# Nanobody variants against desulfoferrodoxin

Target, desulfoferrodoxin: MRSKIAFFRCEVCGNLVELINNGGGELVCCGKPMVKLDPNTFDASTEKHVPAAERKDGKIYVTVGSVEHPMTEEHYIEWIAVVSDDGIERIELSPGNEPKAVFRDRNNVDVYAYCNLHGLWKSSLE

Starting nanobody binder, numbered sequentially: QVQLVETGGGLVQPGGSLRLSCTASGFKFIYYYMNWVRQAPGKGLEWLSLISNWSRRTSYADSVKGRFTISRDNAKNTLYLQMNSLQPDDTAVYFCARHDPGAPTGTVEGLDHWGQGTQVTVSS

This is the structural model for those sequences.
């Protein structure tokens, strides 16, 4: 799961998809190829966007990020996800929520956060 | 080097329609909410409308709700305002403005870059 997960976005309408099985075809939305999202590449505050994850009490606690991200109607974290070798767990957030989520413990996870303005961000936890 | 250039203003009769355009350059358009603002002769700035980066949310001032429609074409880096049922008190200079991320919506104080404006005149 971890090594093959991919997210694509339409740069016209903002549709965001996860490619679960890569058959080698081109994803198209709004008449244009969808863009594969490279996490951690947007020029914005890394301390507010890169998910901060820790294990405690048999769970994974995630805050986005080491400095809390805004959660306003204009600028917020849309979701947080934990990806392991056996699957993905994604928790949706709304404006006014805290930029936090709690997940079941898994070994060797990637943690993703998606900002409505600044895109995809990632960290890892062994 | 942020630039916003409005076009489409002009003279129109009461009850008529106009479509304003705003072409954006010097920044990544899809990362910003965008706004329309107007200034009537001798009056202060009036915030009119906002649209989110993917067009999933729009909002309008009560004065224009139901008559004006904001839209954007991210492939063309262009913001639009469709204005219908125009009345003489819609006469103003109309500005395109970029929203400062994290600022409150619905006010002019949250806008960090402005175009030069385009004149709209509604008269018989």
């Amino acid at each position: 799961m971890r090594s093959k997960i991919a997210f694509f976005r339409c740069e016209v309408c903002g549709n965001l998809v996860e490619l679960i099985n890569n058959g080698g075809g081109e994803l198209v939305c709004c008449g244009k190829p969808m863009v594969k999202l490279d996490p951690n590449t947007f020029d914005a505050s890394t301390e507010k966007h890169v998910p901060a994850a820790e294990r405690k009490d048999g769970k994974i606690y995630v805050t986005v990020g080491s400095v809390e991200h805004p959660m306003t109607e204009e600028h917020y974290i849309e979701w947080i996800a934990v990806v392991s070798d056996d699957g993905i767990e994604r928790i949706e957030l709304s404006p006014g929520n805290e930029p936090k989520a709690v997940f079941r413990d898994r070994n060797n996870v990637d943690v993703y956060a998606y900002c409505n303005l600044h895109g995809l961000w990632k960290s890892s936890l062994e | 080097q942020v630039q916003l250039v409005e076009t489409g203003g002009g003279l129109v009769q009461p009850g008529g329609s106009l479509r304003l355009s705003c072409t954006a350059s010097g920044f990544k358009f899809i990362y910003y909410y965008m706004n329309w603002v107007r200034q009537a002769p001798g009056k202060g700035l009036e915030w009119l409308s906002l649209i989110s980066n993917w067009s999933r949310r729009t909002s309008y001032a009560d004065s224009v709700k139901g008559r004006f429609t904001i839209s954007r074409d991210n492939a063309k880096n262009t913001l639009y305002l469709q204005m219908n049922s125009l009345q003489p008190d819609d006469t103003a200079v109309y500005f395109c403005a970029r929203h400062d991320p994290g600022a409150p919506t619905g006010t002019v104080e949250g806008l960090d870059h402005w175009g030069q404006g385009t004149q709209v005149t509604v008269s018989s």

All structures, and all gains, losses or ties in binding, are computed rather than measured.

## Aromatic packing and the interface rim

Problem: Is the variant with binder Trp54 to Asn predicted to bind worse than the starting design?

Solution: Yes, far worse, so the start remains the current lead. Trp54, in CDR2, rests against target Arg9 and the stretch from Glu11 to Gly14. With Asn, the binder cannot be placed reliably. A small polar amide probably cannot cover this patch as an aromatic ring does.

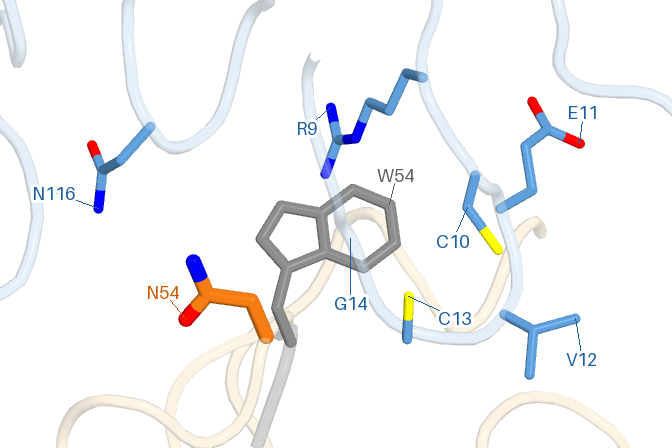
Trp54 to Asn, with the old side chain gray, the new one orange, and target Arg9 through Gly14 and Asn116 blue. These views use one predicted model apiece and draw its polar contacts as dashes; some don't hold up in repeat predictions, and the text doesn't count them.

Problem: Do Arg57 to Lys and Pro104 to Leu together bring stronger predicted binding?

Solution: No, it roughly matches the current lead, and neither edit is kept. In CDR2, Lys57 retains the salt bridge to target Glu73 but loses arginine's packing there. Position 104, in CDR3, only grazes target Glu74 with either side chain.

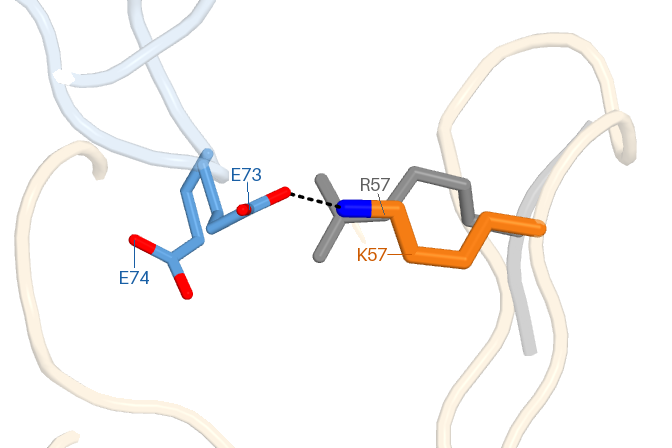
Arg57 to Lys beside target Glu73 and Glu74.

Problem: Does Ala103 to Ser impair modelled binding?

Solution: No, it stays about the same, and the edit is set aside. This CDR3 residue only brushes target Glu74 before and after, so the added hydroxyl appears to find no partner.

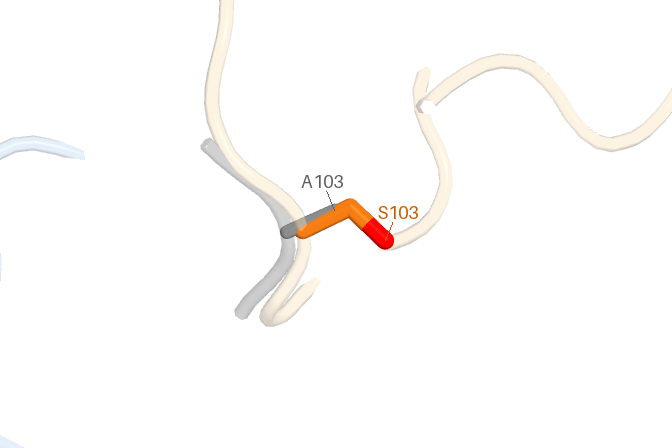
Ala103 to Ser, with no target residue near enough to draw.

Problem: Would you expect Ile30 to His to make a better or a worse binder?

Solution: A worse one, by prediction, so Ile30 stays. This CDR1 residue makes only glancing contact with target Arg9 and Glu11, yet the His variant has no dependable pose. Such light contacts do not explain the loss.

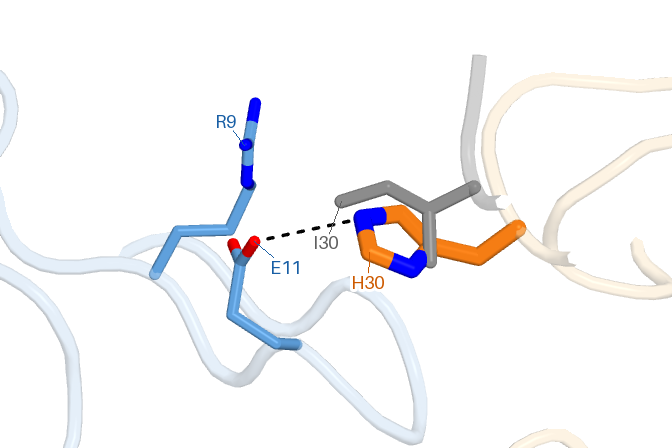
Ile30 to His near target Arg9 and Glu11.

Problem: Is it correct that Arg57 to Lys alone outperforms the current lead?

Solution: No, predicted binding is on par, and Arg57 stays. Again the salt bridge to target Glu73 survives while the packing goes, suggesting that either positive side chain serves beside this carboxylate.

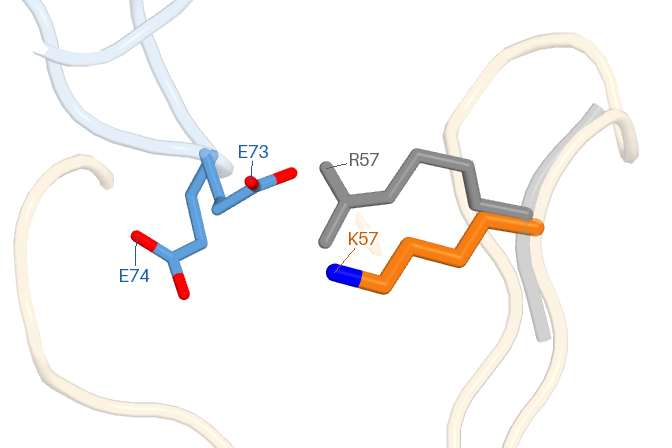
Arg57 to Lys with target Glu73 and Glu74.

## CDR1 and CDR2 around the target's Asn116 loop

Problem: Is binder Asn53 to Phe tolerated without loss of predicted affinity?

Solution: No, the computed loss is large, and the edit is dropped. Asn53, in CDR2, hydrogen-bonds to the backbone of target Asn116. The Phe variant yields no trustworthy complex, plausibly because its side chain adds bulk and cannot make that bond.

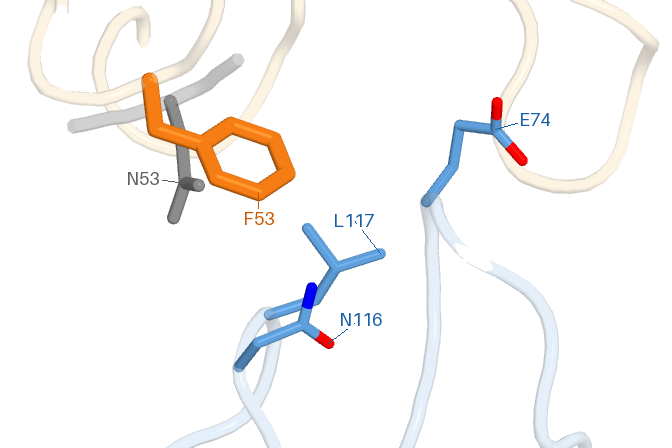
Asn53 to Phe among target Glu74, Asn116 and Leu117.

Problem: Is the Trp54 to Ala variant expected to bind worse than the current lead?

Solution: Yes, far worse, and it is discarded. A methyl group replaces the rings that lay on target Arg9 and Glu11 through Gly14, and no convincing pose remains. Being nonpolar is apparently not enough without a broad packing surface.

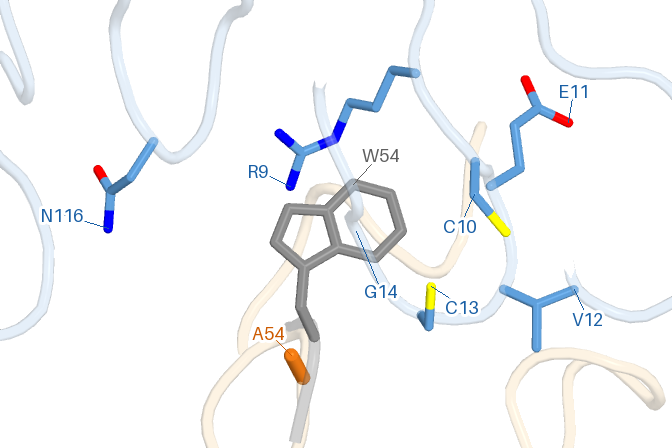
Trp54 to Ala beside target Arg9 through Gly14 and Asn116.

Problem: Do Tyr31 to Arg and Tyr33 to Gly together bring stronger binding?

Solution: No, predicted binding weakens, so both CDR1 tyrosines stay. Tyr31 leans on target Phe42. Tyr33 packs against target Glu74 and Leu117 and hydrogen-bonds to Asn116 and the Glu73 backbone. The variant's placement is uncertain. Stripping away Tyr33's side chain is a plausible cause, but this step cannot separate the edits.

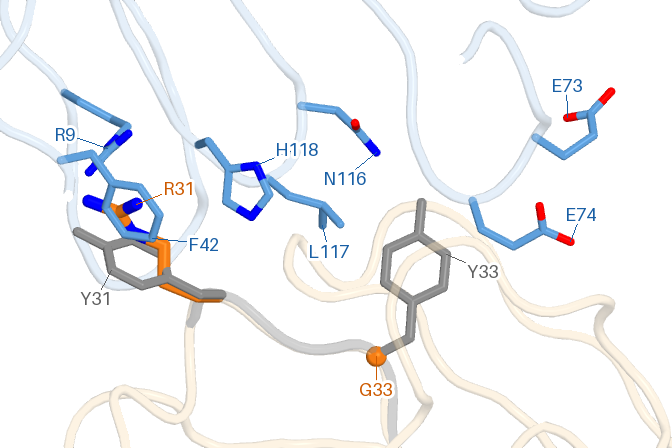
Tyr31 to Arg and Tyr33 to Gly, laid onto the earlier design's pose, with target residues including Phe42, Glu73, Glu74, Asn116 and Leu117.

Problem: Does Asn53 to Gly impair predicted binding?

Solution: Yes, severely, and Asn53 stays. Glycine has no side chain to reach the backbone of target Asn116, and the binder finds no reliable position. Since glycine cannot crowd its neighbours, the missing hydrogen bond or added flexibility is the likelier cause.

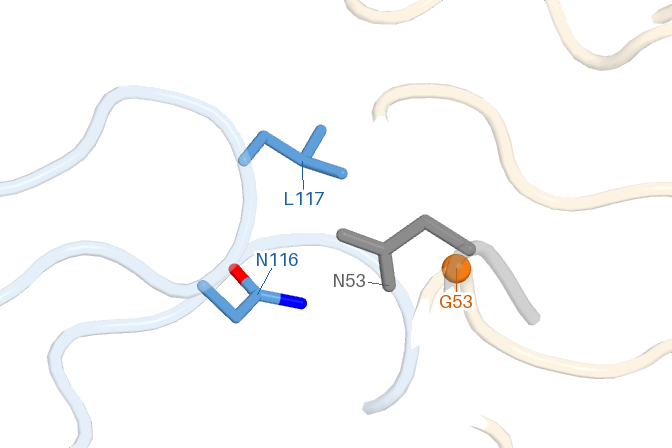
Asn53 to Gly near target Asn116 and Leu117.

Problem: Does Trp54 to Phe turn this into a better or a worse binder?

Solution: A better one, by prediction, and it becomes the current lead. Phe54 covers the same target residues as Trp54: Arg9, Glu11, Val12, Cys13 and Gly14. The contacts alone therefore do not explain the gain. Perhaps a single ring fits more comfortably while keeping the flat face that Asn and Ala lack.

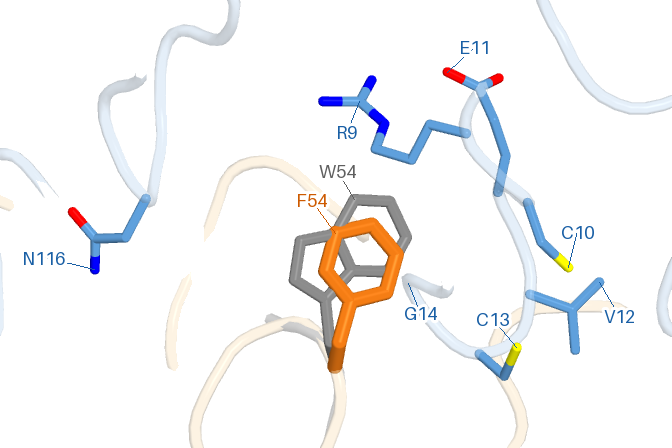
Trp54 to Phe beside target Arg9 through Gly14 and Asn116.

Problem: With Phe54 in place, is it fair to say that Asn53 to Gly outperforms the current lead?

Solution: No, its predicted binding falls far short, and it is dropped. The bond to target Asn116's backbone again gives way to an uncertain pose, so the new neighbouring ring does not appear to compensate.

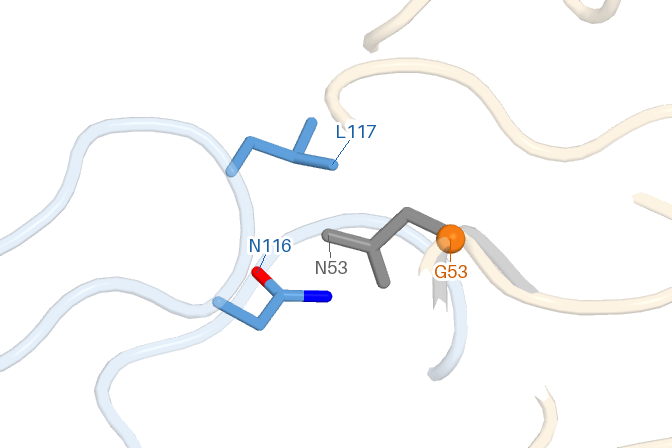
Asn53 to Gly with target Asn116 and Leu117.

Problem: Is Asn53 to Asp tolerated without loss of computed affinity?

Solution: No, it drops sharply, and Asn53 stays. Asp has nearly the same shape, yet no credible complex emerges. Its carboxylate cannot donate a hydrogen bond, which the backbone of target Asn116 may require, and its charge may be costly to bury.

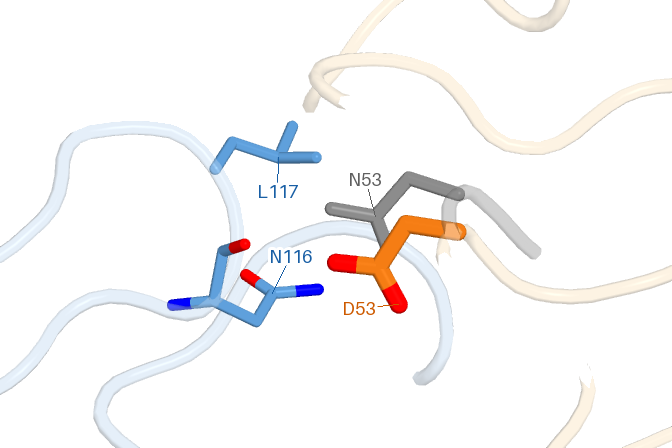
Asn53 to Asp near target Asn116 and Leu117.

Problem: Is the Asn53 to Ser variant worse at binding than the current lead?

Solution: Yes, it is predicted to be worse and is not kept, though the loss is milder than with Phe, Gly or Asp. Ser53 loses the bond to target Asn116 and merely skims Leu117. Its hydroxyl can donate a hydrogen bond but probably lacks the reach.

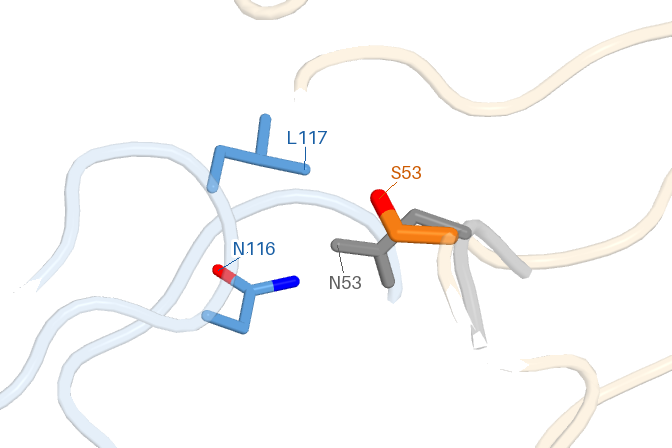
Asn53 to Ser beside target Asn116 and Leu117.

## The CDR1 and CDR3 contacts

Problem: Do binder Tyr31 to Gly and Gly102 to Asp together bring stronger binding?

Solution: Yes, predicted binding strengthens, and both join the current lead. Gly31 gives up tyrosine's packing against target Phe42 and only grazes Phe42, Leu117 and His118. In CDR3, Asp102 hydrogen-bonds to target His75, where glycine had no steady contact.

Elsewhere, binder Lys28 now rests on target Phe42, binder Asn53 packs against target Leu117, and binder Arg56 hydrogen-bonds to target Cys13's backbone. Binder Tyr33 loses its bond to target Asn116. Removing the ring may let the loops settle differently while the carboxylate adds an anchor, but neither edit can be credited alone.

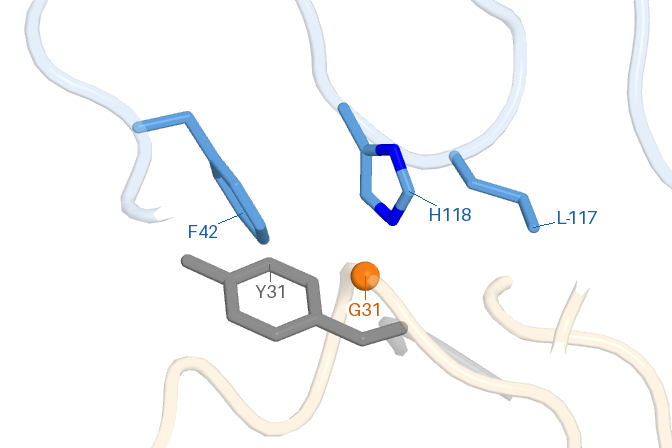
Tyr31 to Gly near target Phe42, Leu117 and His118.

Problem: Does Thr105 to Pro impair binding?

Solution: No, it improves modelled binding and is carried forward. This CDR3 position lies against target Glu74 before and after, so no new contact accounts for the gain. Proline restricts the backbone and may hold the loop nearer its bound shape.

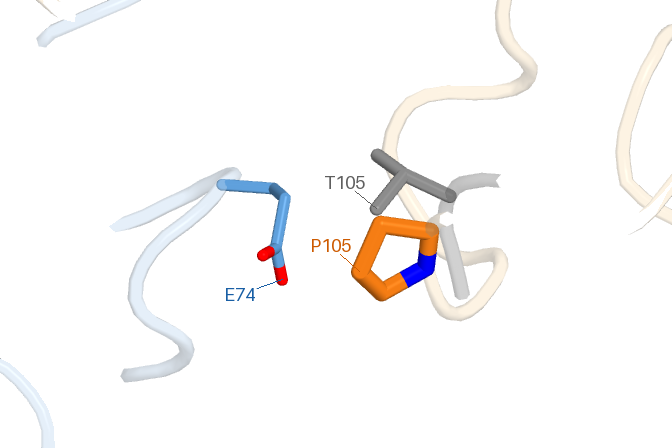
Thr105 to Pro beside target Glu74.

Problem: Would you judge Tyr33 to Leu to give a better or a worse binder?

Solution: A worse one, as computed, so Tyr33 stays. Leu still packs against target Glu74 and Leu117 but has no hydroxyl for the Glu73 backbone. Binder Phe54 also loses its packing on target Arg9, and binder Asp102 trades its bond to target His75 for a salt bridge with target Lys48. Binder Pro101's backbone gains a hydrogen bond to that histidine. The new contacts apparently do not repay the losses.

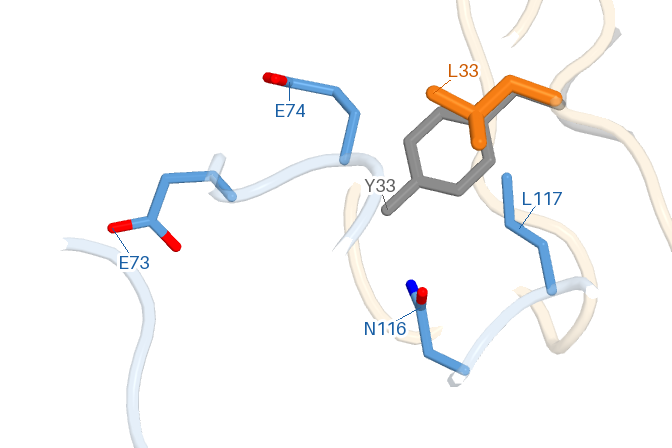
Tyr33 to Leu among target Glu73, Glu74, Asn116 and Leu117.

Problem: Is it correct that the Ile30 to Pro variant outperforms the current lead?

Solution: No, it is predicted to underperform and is dropped. In the current lead, Ile30 packs against target Glu11. Pro30 hardly reaches that glutamate, and binder Lys28 loses its salt bridge to it. Ile may help position this part of CDR1, which would also fit the result with His.

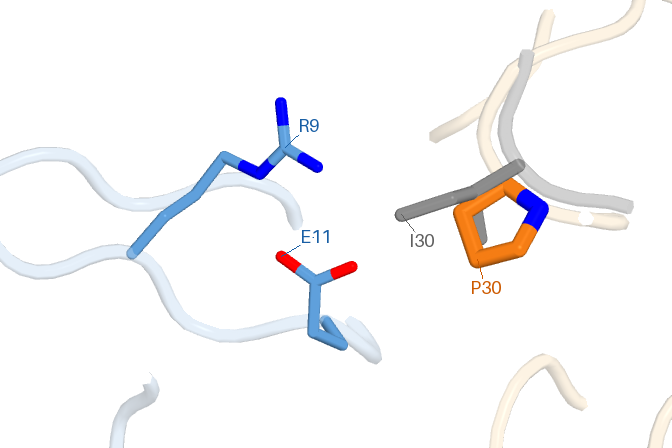
Ile30 to Pro near target Arg9 and Glu11.

## The whole interface

The best design carries Tyr31 to Gly, Trp54 to Phe, Gly102 to Asp and Thr105 to Pro. It is predicted to bind far better than the start, with a confidently modelled interface.

Its sequence: QVQLVETGGGLVQPGGSLRLSCTASGFKFIGYYMNWVRQAPGKGLEWLSLISNFSRRTSYADSVKGRFTISRDNAKNTLYLQMNSLQPDDTAVYFCARHDPDAPPGTVEGLDHWGQGTQVTVSS

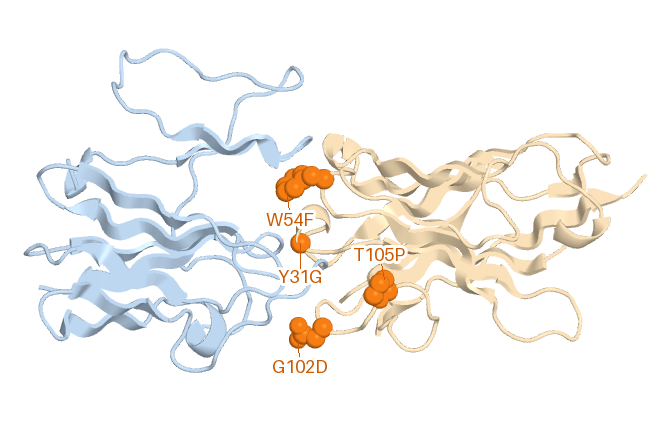
The final complex, with the target pale blue, the binder pale orange and side chains that differ from the start as orange spheres.

What does this target want? The predictions favor an aromatic ring at binder position 54, Phe over Trp, against target Arg9 and Glu11 through Gly14. They favor Asn53 for target Asn116's backbone, and Tyr33 to combine packing with a bond to target Glu73's backbone. Ile30 and Lys28 together engage target Glu11, Pro105 suits target Glu74, and Gly31 with Asp102 is favored as a pair, the Asp reaching target His75.

Binder positions 57, 103 and 104 seem indifferent to the edits tried. The predictions argue against small side chains at 54, replacing Asn53 even with Asp, Leu at 33, Arg31 paired with Gly33, and His or Pro at 30.